Side-chain edits in a minibinder for a bacterial transcriptional regulator

The target is a bacterial helix-turn-helix transcriptional regulator.

Target sequence: MIYKEKLFSRNSAPERSKRIVEAVFRCKWSLTVYQLLAEKINRPGEMVRSVEGLTTKVLNECLRKNIEFGIIKRIEYNEVPPRVEYVITPFGEKFISILDKLVELENEIVV

Starting minibinder sequence: SNKWDRAFRLFLRANPGAKSLLVQMMGQFMFPGSEEELRRIHEQFVREVKDPDILAAGNLVEEAVLQLIREANQ

Structure prediction before any mutation:
Amino acid sequence: MIYKEKLFSRNSAPERSKRIVEAVFRCKWSLTVYQLLAEKINRPGEMVRSVEGLTTKVLNECLRKNIEFGIIKRIEYNEVPPRVEYVITPFGEKFISILDKLVELENEIVV
Amino acid sequence: SNKWDRAFRLFLRANPGAKSLLVQMMGQFMFPGSEEELRRIHEQFVREVKDPDILAAGNLVEEAVLQLIREANQ
Repeated sequence: MIYKEKLFSRNSAPERSKRIVEAVFRCKWSLTVYQLLAEKINRPGEMVRSVEGLTTKVLNECLRKNIEFGIIKRIEYNEVPPRVEYVITPFGEKFISILDKLVELENEIVV
Repeated sequence: SNKWDRAFRLFLRANPGAKSLLVQMMGQFMFPGSEEELRRIHEQFVREVKDPDILAAGNLVEEAVLQLIREANQ
């Protein structure tokens, strides 16, 4: 029993899932970006303008990490000038649903 | 302000051991058929975490992850 638990815990969590959770909590802007995308604010210039203290450099790093982990996808349209949008992936929607469940805790803890 | 701010602050408040168990539980939705391992991790979490707000958060994480695992198995 204990032997199985140690063996399973060493092999059960893929490197990807561990990286995703750590990346979300290491980058303070990830949760803000998810909220912006849910509100259909999905162009990088618009995101920067919508959030005080968010710079293009910091946003781009946050987006890059979330793309690397599969939560966000970058869409580039062949226009002049190029139009870039970001969207939550189906995988990202599942991850965010866990975060949404935690909002229930805040709603039940008044103040 | 962000709707997840309090949940994020609760996570940051958790000691390293509690954070590790939360991370392990959150990762289980990637594995079809991982209900037994999720239960095992959650039982350890409940035994080791004393802060009632962190415990409540972990229970909600377990519930959300279990739902995702079951949906993936169907």

All structures and binding changes here are computed predictions rather than measurements.

The first variant changes binder lysine 3 to leucine and leucine 68 to glutamate, and ranks far worse than the start. Lys3 had formed a salt bridge with target Asp100, and Leu68 had rested against target Lys94 and Ile98. The variant has no reliable bound structure, and either edit could be responsible. The start remains the parent sequence, which is replaced only when a variant outranks it.

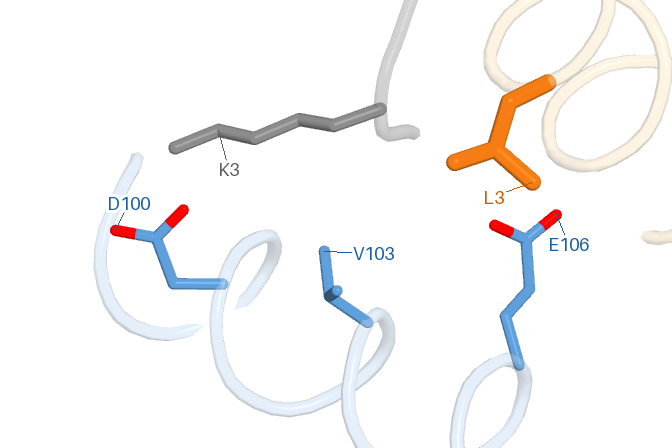
Lysine 3 to leucine, overlaid on the parent's pose near target Asp100, Val103 and Glu106, with the old side chain gray, the new orange and target residues blue. Throughout, dashed lines are the polar contacts of just the one model drawn; a bond that most other predictions lack is treated as absent in the text.

Changing tryptophan 4 to tyrosine, in the binder's first helix, gives a predicted loss. Tyrosine keeps the hydrogen bond to target Asp100 and most of the packing, including target Leu31, Tyr34 and Leu99, but no longer reaches Ile96. Binder Asn2 also loses its hold on target Leu31. The larger double ring probably fills this site better.

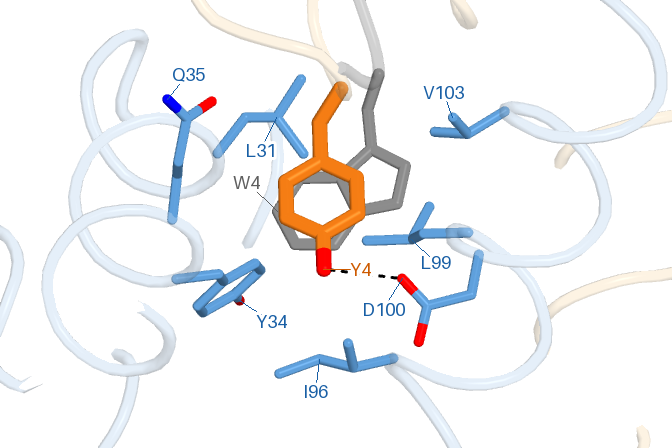
Tryptophan 4 to tyrosine, among target Leu31, Tyr34, Ile96, Leu99 and Asp100.

With leucine 68 changed to phenylalanine in the fourth helix, the binder is predicted to bind much more weakly. No dependable pose emerges. A rigid ring may fit poorly where leucine met target Lys94 and Ile98, even though both side chains are hydrophobic.

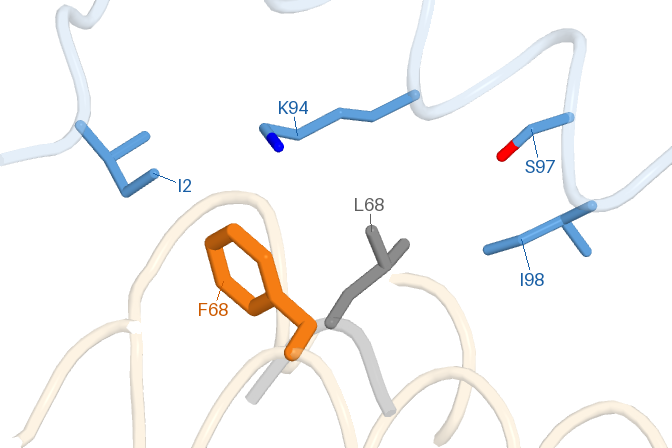
Leucine 68 to phenylalanine, near target Ile2, Lys94, Ser97 and Ile98.

The next variant pairs asparagine 2 to glutamine with glutamate 37 to phenylalanine, and ranks far worse. Binder Asn2 had hydrogen bonded to target Gln35 and the backbone of Leu31, while Glu37, in the binder's third helix, had no lasting target contact. The variant's placement is uncertain, and the two effects cannot be separated.

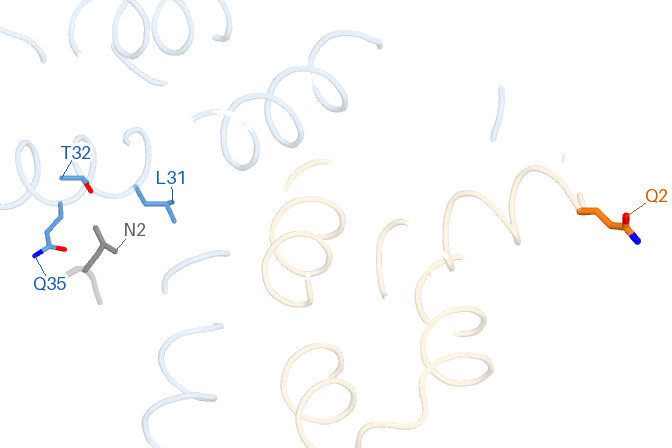
Asparagine 2 to glutamine, overlaid on the parent's pose beside target Leu31, Thr32 and Gln35.

Changing glutamate 63 to arginine, in the fourth helix, brings a large predicted gain. Glutamate had formed a salt bridge with target Lys101, whereas arginine lies against target Leu105. The binder shifts, bringing its Phe8 to target Val24 and its Met30 to target Lys94, while a few other contacts lapse. The benefit may come from this reseating, which suggests that a salt bridge need not hold a binder in its best position. This variant becomes the parent sequence.

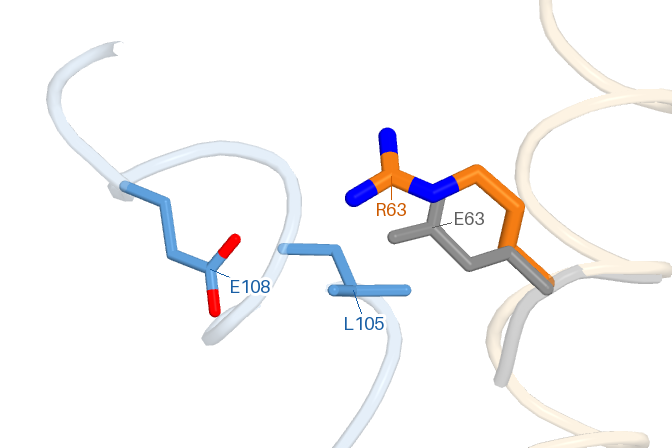
Glutamate 63 to arginine, near target Leu105 and Glu108, with the earlier binder overlaid on the new pose.

Shortening leucine 60 to valine in the same helix produces a large predicted loss. Leucine had spanned target Leu102, Leu105 and Glu106, while valine meets Lys101 and Leu105. The pose moves, and binder Met30 loses target Lys94, Phe95 and Ile98. Leucine's reach seems to help seat the wider interface.

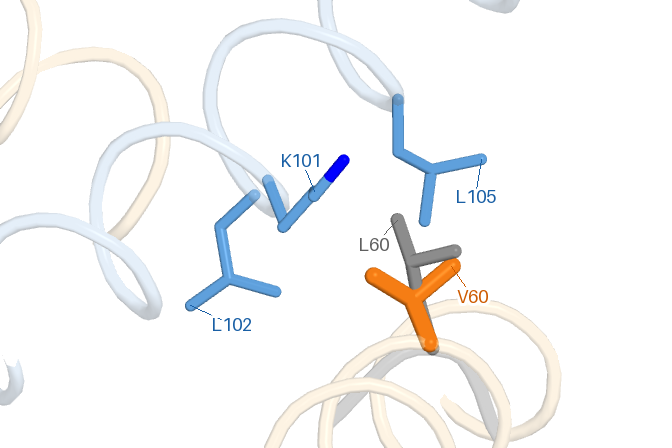
Leucine 60 to valine, near target Lys101, Leu102 and Leu105, with the earlier binder overlaid on the new pose.

A variant changing alanine 64 to valine, one turn along, ranks worse. Valine keeps alanine's contacts with target Lys101 and Leu102 and adds Ile98 and Leu105, but binder Lys3 loses its salt bridge and Trp4 loses target Leu31. Extra bulk here may disturb packing elsewhere, and valine is also less suited to a helix.

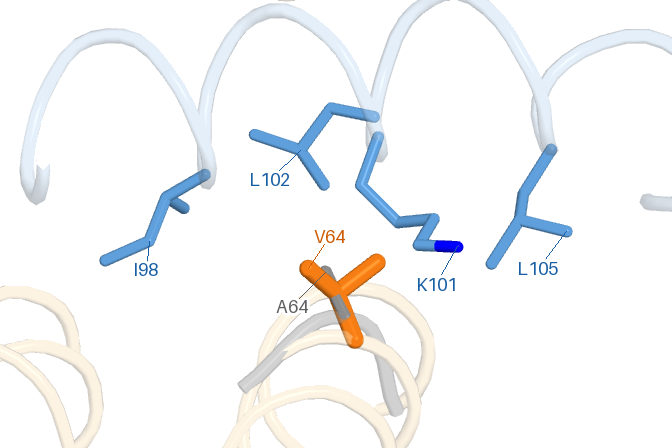
Alanine 64 to valine, against target Ile98, Lys101, Leu102 and Leu105.

When phenylalanine 8 changes to alanine in the first helix, the binder is predicted to bind more tightly. The ring had touched target Val24, Phe25 and Leu31, and alanine keeps only Phe25. However, binder Phe11 now reaches target Val21 and Glu22, and Trp4 gains packing against target Asp100. The smaller residue may let its neighbors settle. Ala8 joins Arg63 in the parent sequence.

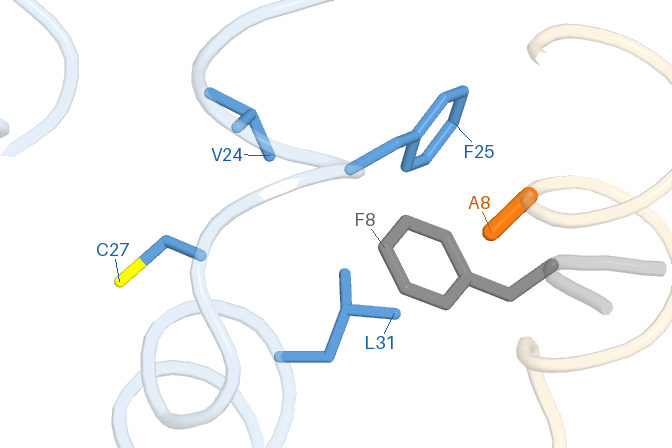
Phenylalanine 8 to alanine, beside target Val24, Phe25, Cys27 and Leu31.

Changing leucine 12 to glycine, further along that helix, ranks far worse. Leucine's packing against target Glu22, Phe25 and Arg26 disappears, as does the salt bridge from binder Lys19 to target Glu22. Glycine has no side chain to cover this patch and may also loosen the helix.

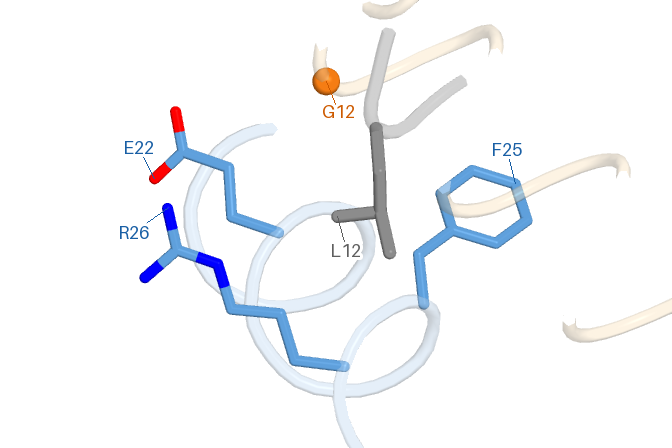
Leucine 12 to glycine, facing target Glu22, Phe25 and Arg26.

At the same position, leucine 12 to asparagine gives a large predicted loss. Asparagine hydrogen bonds to the backbone of target Phe25, but the pose shifts and binder Arg6 loses its salt bridge to target Glu106. Both edits at position 12 suggest that its value lies in hydrophobic coverage.

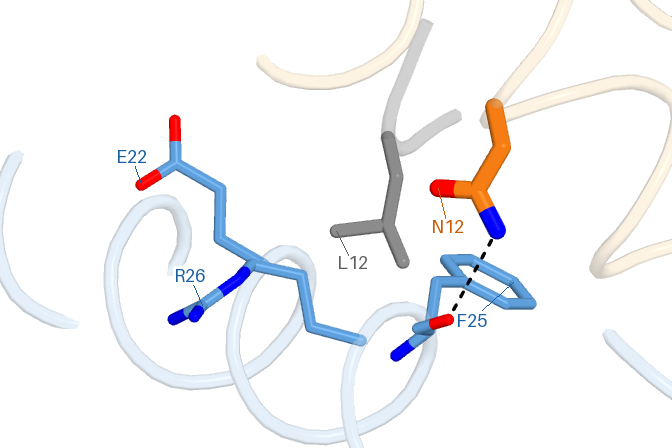
Leucine 12 to asparagine, facing target Glu22, Phe25 and Arg26.

Editing arginine 6 to asparagine, also in the first helix, leaves predicted binding about the same. A hydrogen bond to target Glu106 replaces the salt bridge, so a neutral polar partner appears sufficient. The parent sequence keeps Arg6.

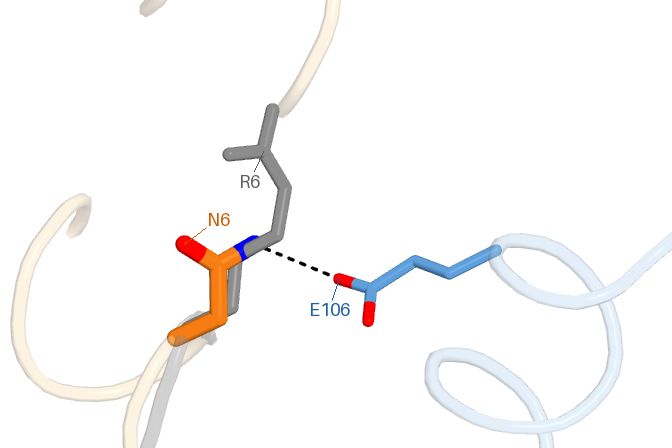
Arginine 6 to asparagine, beside target Glu106.

The variant changing leucine 68 to arginine is predicted to bind far worse. In the parent sequence, leucine sits against target Ser97, Ile98 and Lys101. The variant cannot be placed reliably, but a positive charge would plausibly be unwelcome beside a hydrophobic isoleucine and a positive lysine.

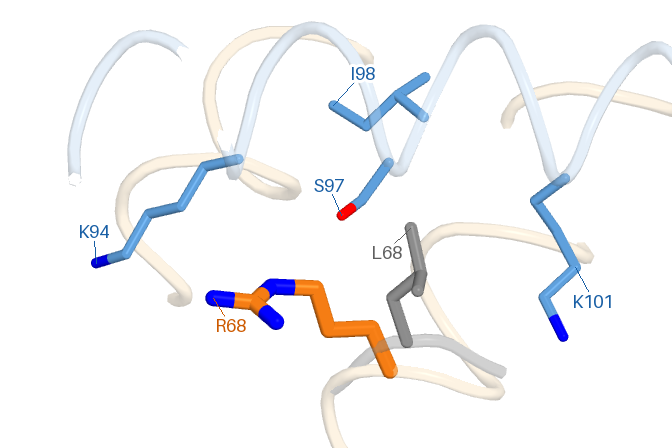
Leucine 68 to arginine, overlaid on the parent's pose near target Lys94, Ser97, Ile98 and Lys101.

Together, valine 23 to glutamine and glutamate 71 to aspartate rank far worse. Val23, in the binder's second helix, had touched target Ser17 and Lys18, and Glu71, in the fourth, had paired with target Lys101. Glutamine may crowd its site or aspartate may fall short of the lysine, but there is no trustworthy pose to check either idea.

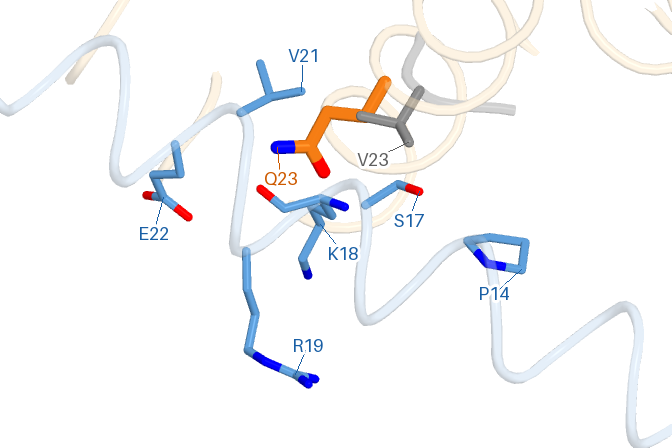
Valine 23 to glutamine, overlaid on the parent's pose near target Ser17, Lys18 and Val21.

Changing aspartate 5 to tyrosine in the first helix yields a predicted loss. Both residues only graze target Leu31, so local contacts do not explain the result. Farther away, binder Phe11 loses its packing against target Glu22, and binder Lys19 loses its salt bridge there.

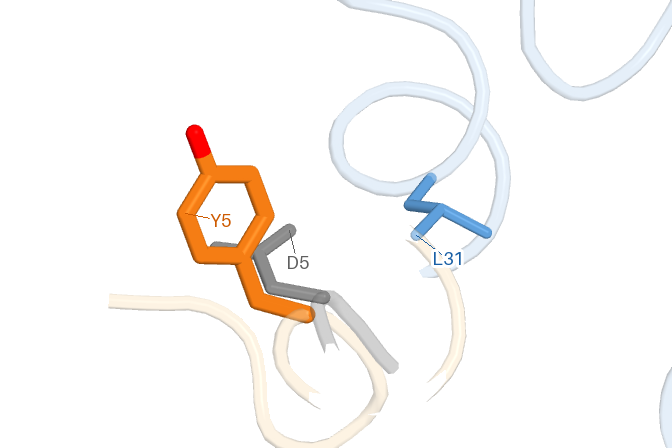
Aspartate 5 to tyrosine, near target Leu31.

With asparagine 2 changed to histidine in its opening loop, the binder is predicted to bind more weakly. Histidine hydrogen bonds to target Thr32, replacing bonds to Gln35 and the Leu31 backbone. Asparagine's compact amide, which both donates and accepts hydrogen bonds, seems better shaped to bridge those partners.

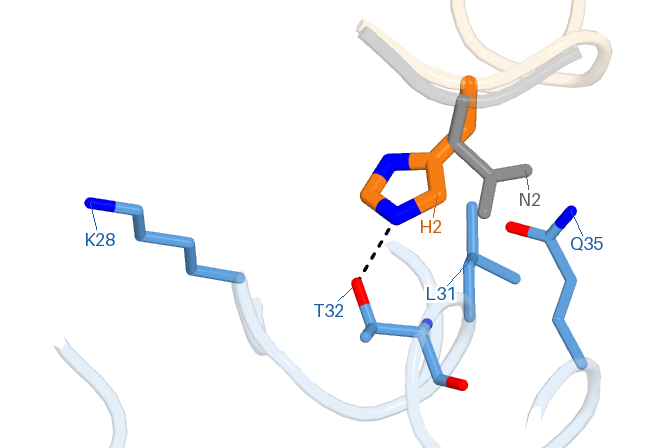
Asparagine 2 to histidine, among target Lys28, Leu31, Thr32 and Gln35.

Combining alanine 8 to tyrosine with leucine 68 to tryptophan brings a large predicted loss. No convincing complex emerges. Binder Ala8 had faced target Phe25, and Leu68 the patch around target Ile98. Phenylalanine fares worse than the smaller residue at each position, so either new ring could be too bulky.

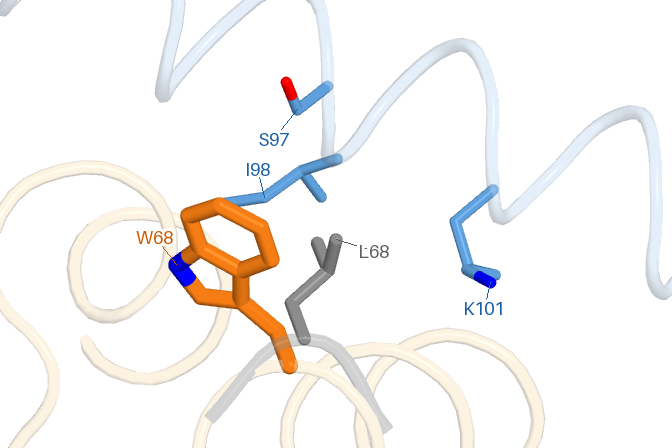
Leucine 68 to tryptophan, overlaid on the parent's pose beside target Ser97, Ile98 and Lys101.

In the second helix, phenylalanine 29 to tyrosine ranks worse. Either ring lies against target Lys94 and Ile98, leaving the cost of the hydroxyl locally unexplained. Elsewhere, binder Phe11 loses target Glu22 and binder Leu12 loses target Arg26.

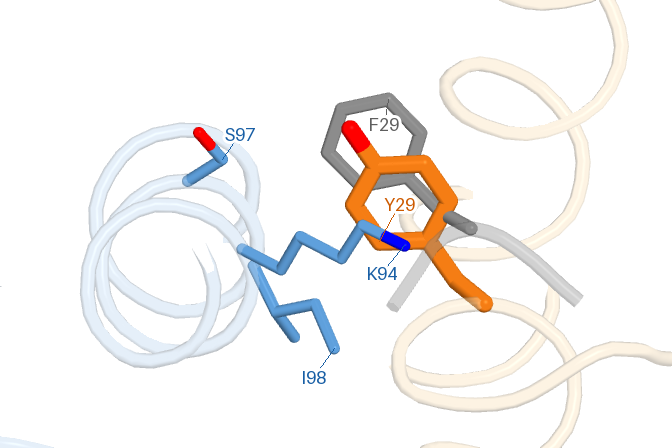
Phenylalanine 29 to tyrosine, beside target Lys94, Ser97 and Ile98.

A variant changing valine 23 to serine and alanine 57 to phenylalanine is predicted to bind better. Serine keeps contact with target Lys18 and trades Ser17 for Val21. In the fourth helix, Phe57 reaches target Leu102, where alanine had no consistent contact. Binder Met30 also gains target Val21, and binder Phe31 gains target Arg16 and Ser17. Neither edit is tested alone, so the gain belongs to the pair, and both are kept.

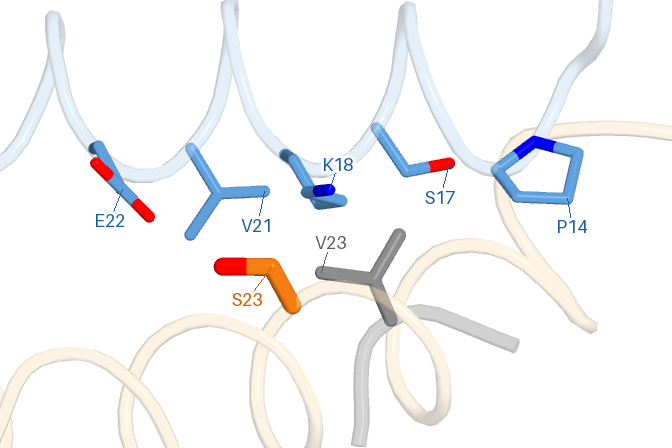
Valine 23 to serine, near target Pro14, Ser17, Lys18, Val21 and Glu22.

This last variant is the best overall, ranking far better than the start with a confidently predicted interface. It carries phenylalanine 8 to alanine, valine 23 to serine, alanine 57 to phenylalanine and glutamate 63 to arginine.

Final sequence: SNKWDRAARLFLRANPGAKSLLSQMMGQFMFPGSEEELRRIHEQFVREVKDPDILAFGNLVERAVLQLIREANQ

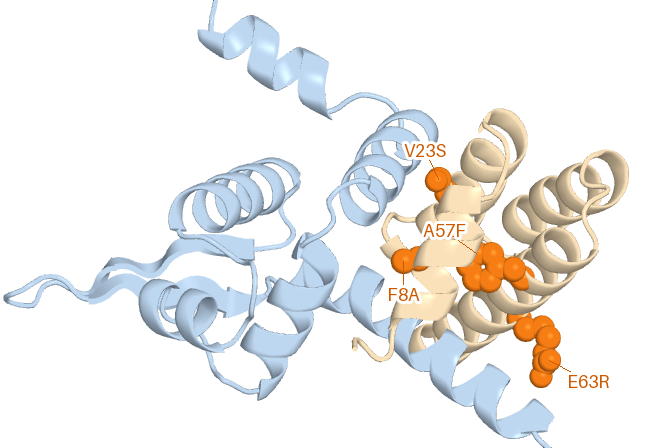
The final complex, with the target pale blue, the binder pale orange and side chains that differ from the start as orange spheres.

The predictions favor a binder that covers this target's hydrophobic surfaces with closely fitted side chains. On the first helix, that means tryptophan at 4 against target Leu31, Tyr34, Ile96 and Leu99, and a small Ala8 alongside Phe11 and Leu12 around target Phe25. Binder Met26, Phe29 and Met30 gather around target Ile98. Along the target helix from Ser97 to Glu106, the favored binder residues are leucines at 60 and 68, alanine at 64 and arginine rather than glutamate at 63. Binder Ser23 and Phe57 are favored as a pair.

At the polar edges, the predictions favor asparagine at binder position 2 and accept arginine or asparagine at 6. Binder Lys3 and Glu71 pair with target Asp100 and Lys101, though neither is tested alone. They disfavor shrinking binder Trp4, Leu12 or Leu60, making position 12 polar, adding bulk at 8 or 64, placing tyrosine at 5 or 29, and putting a ring or a charge at 68. A new contact is best judged by what happens across the whole modelled interface.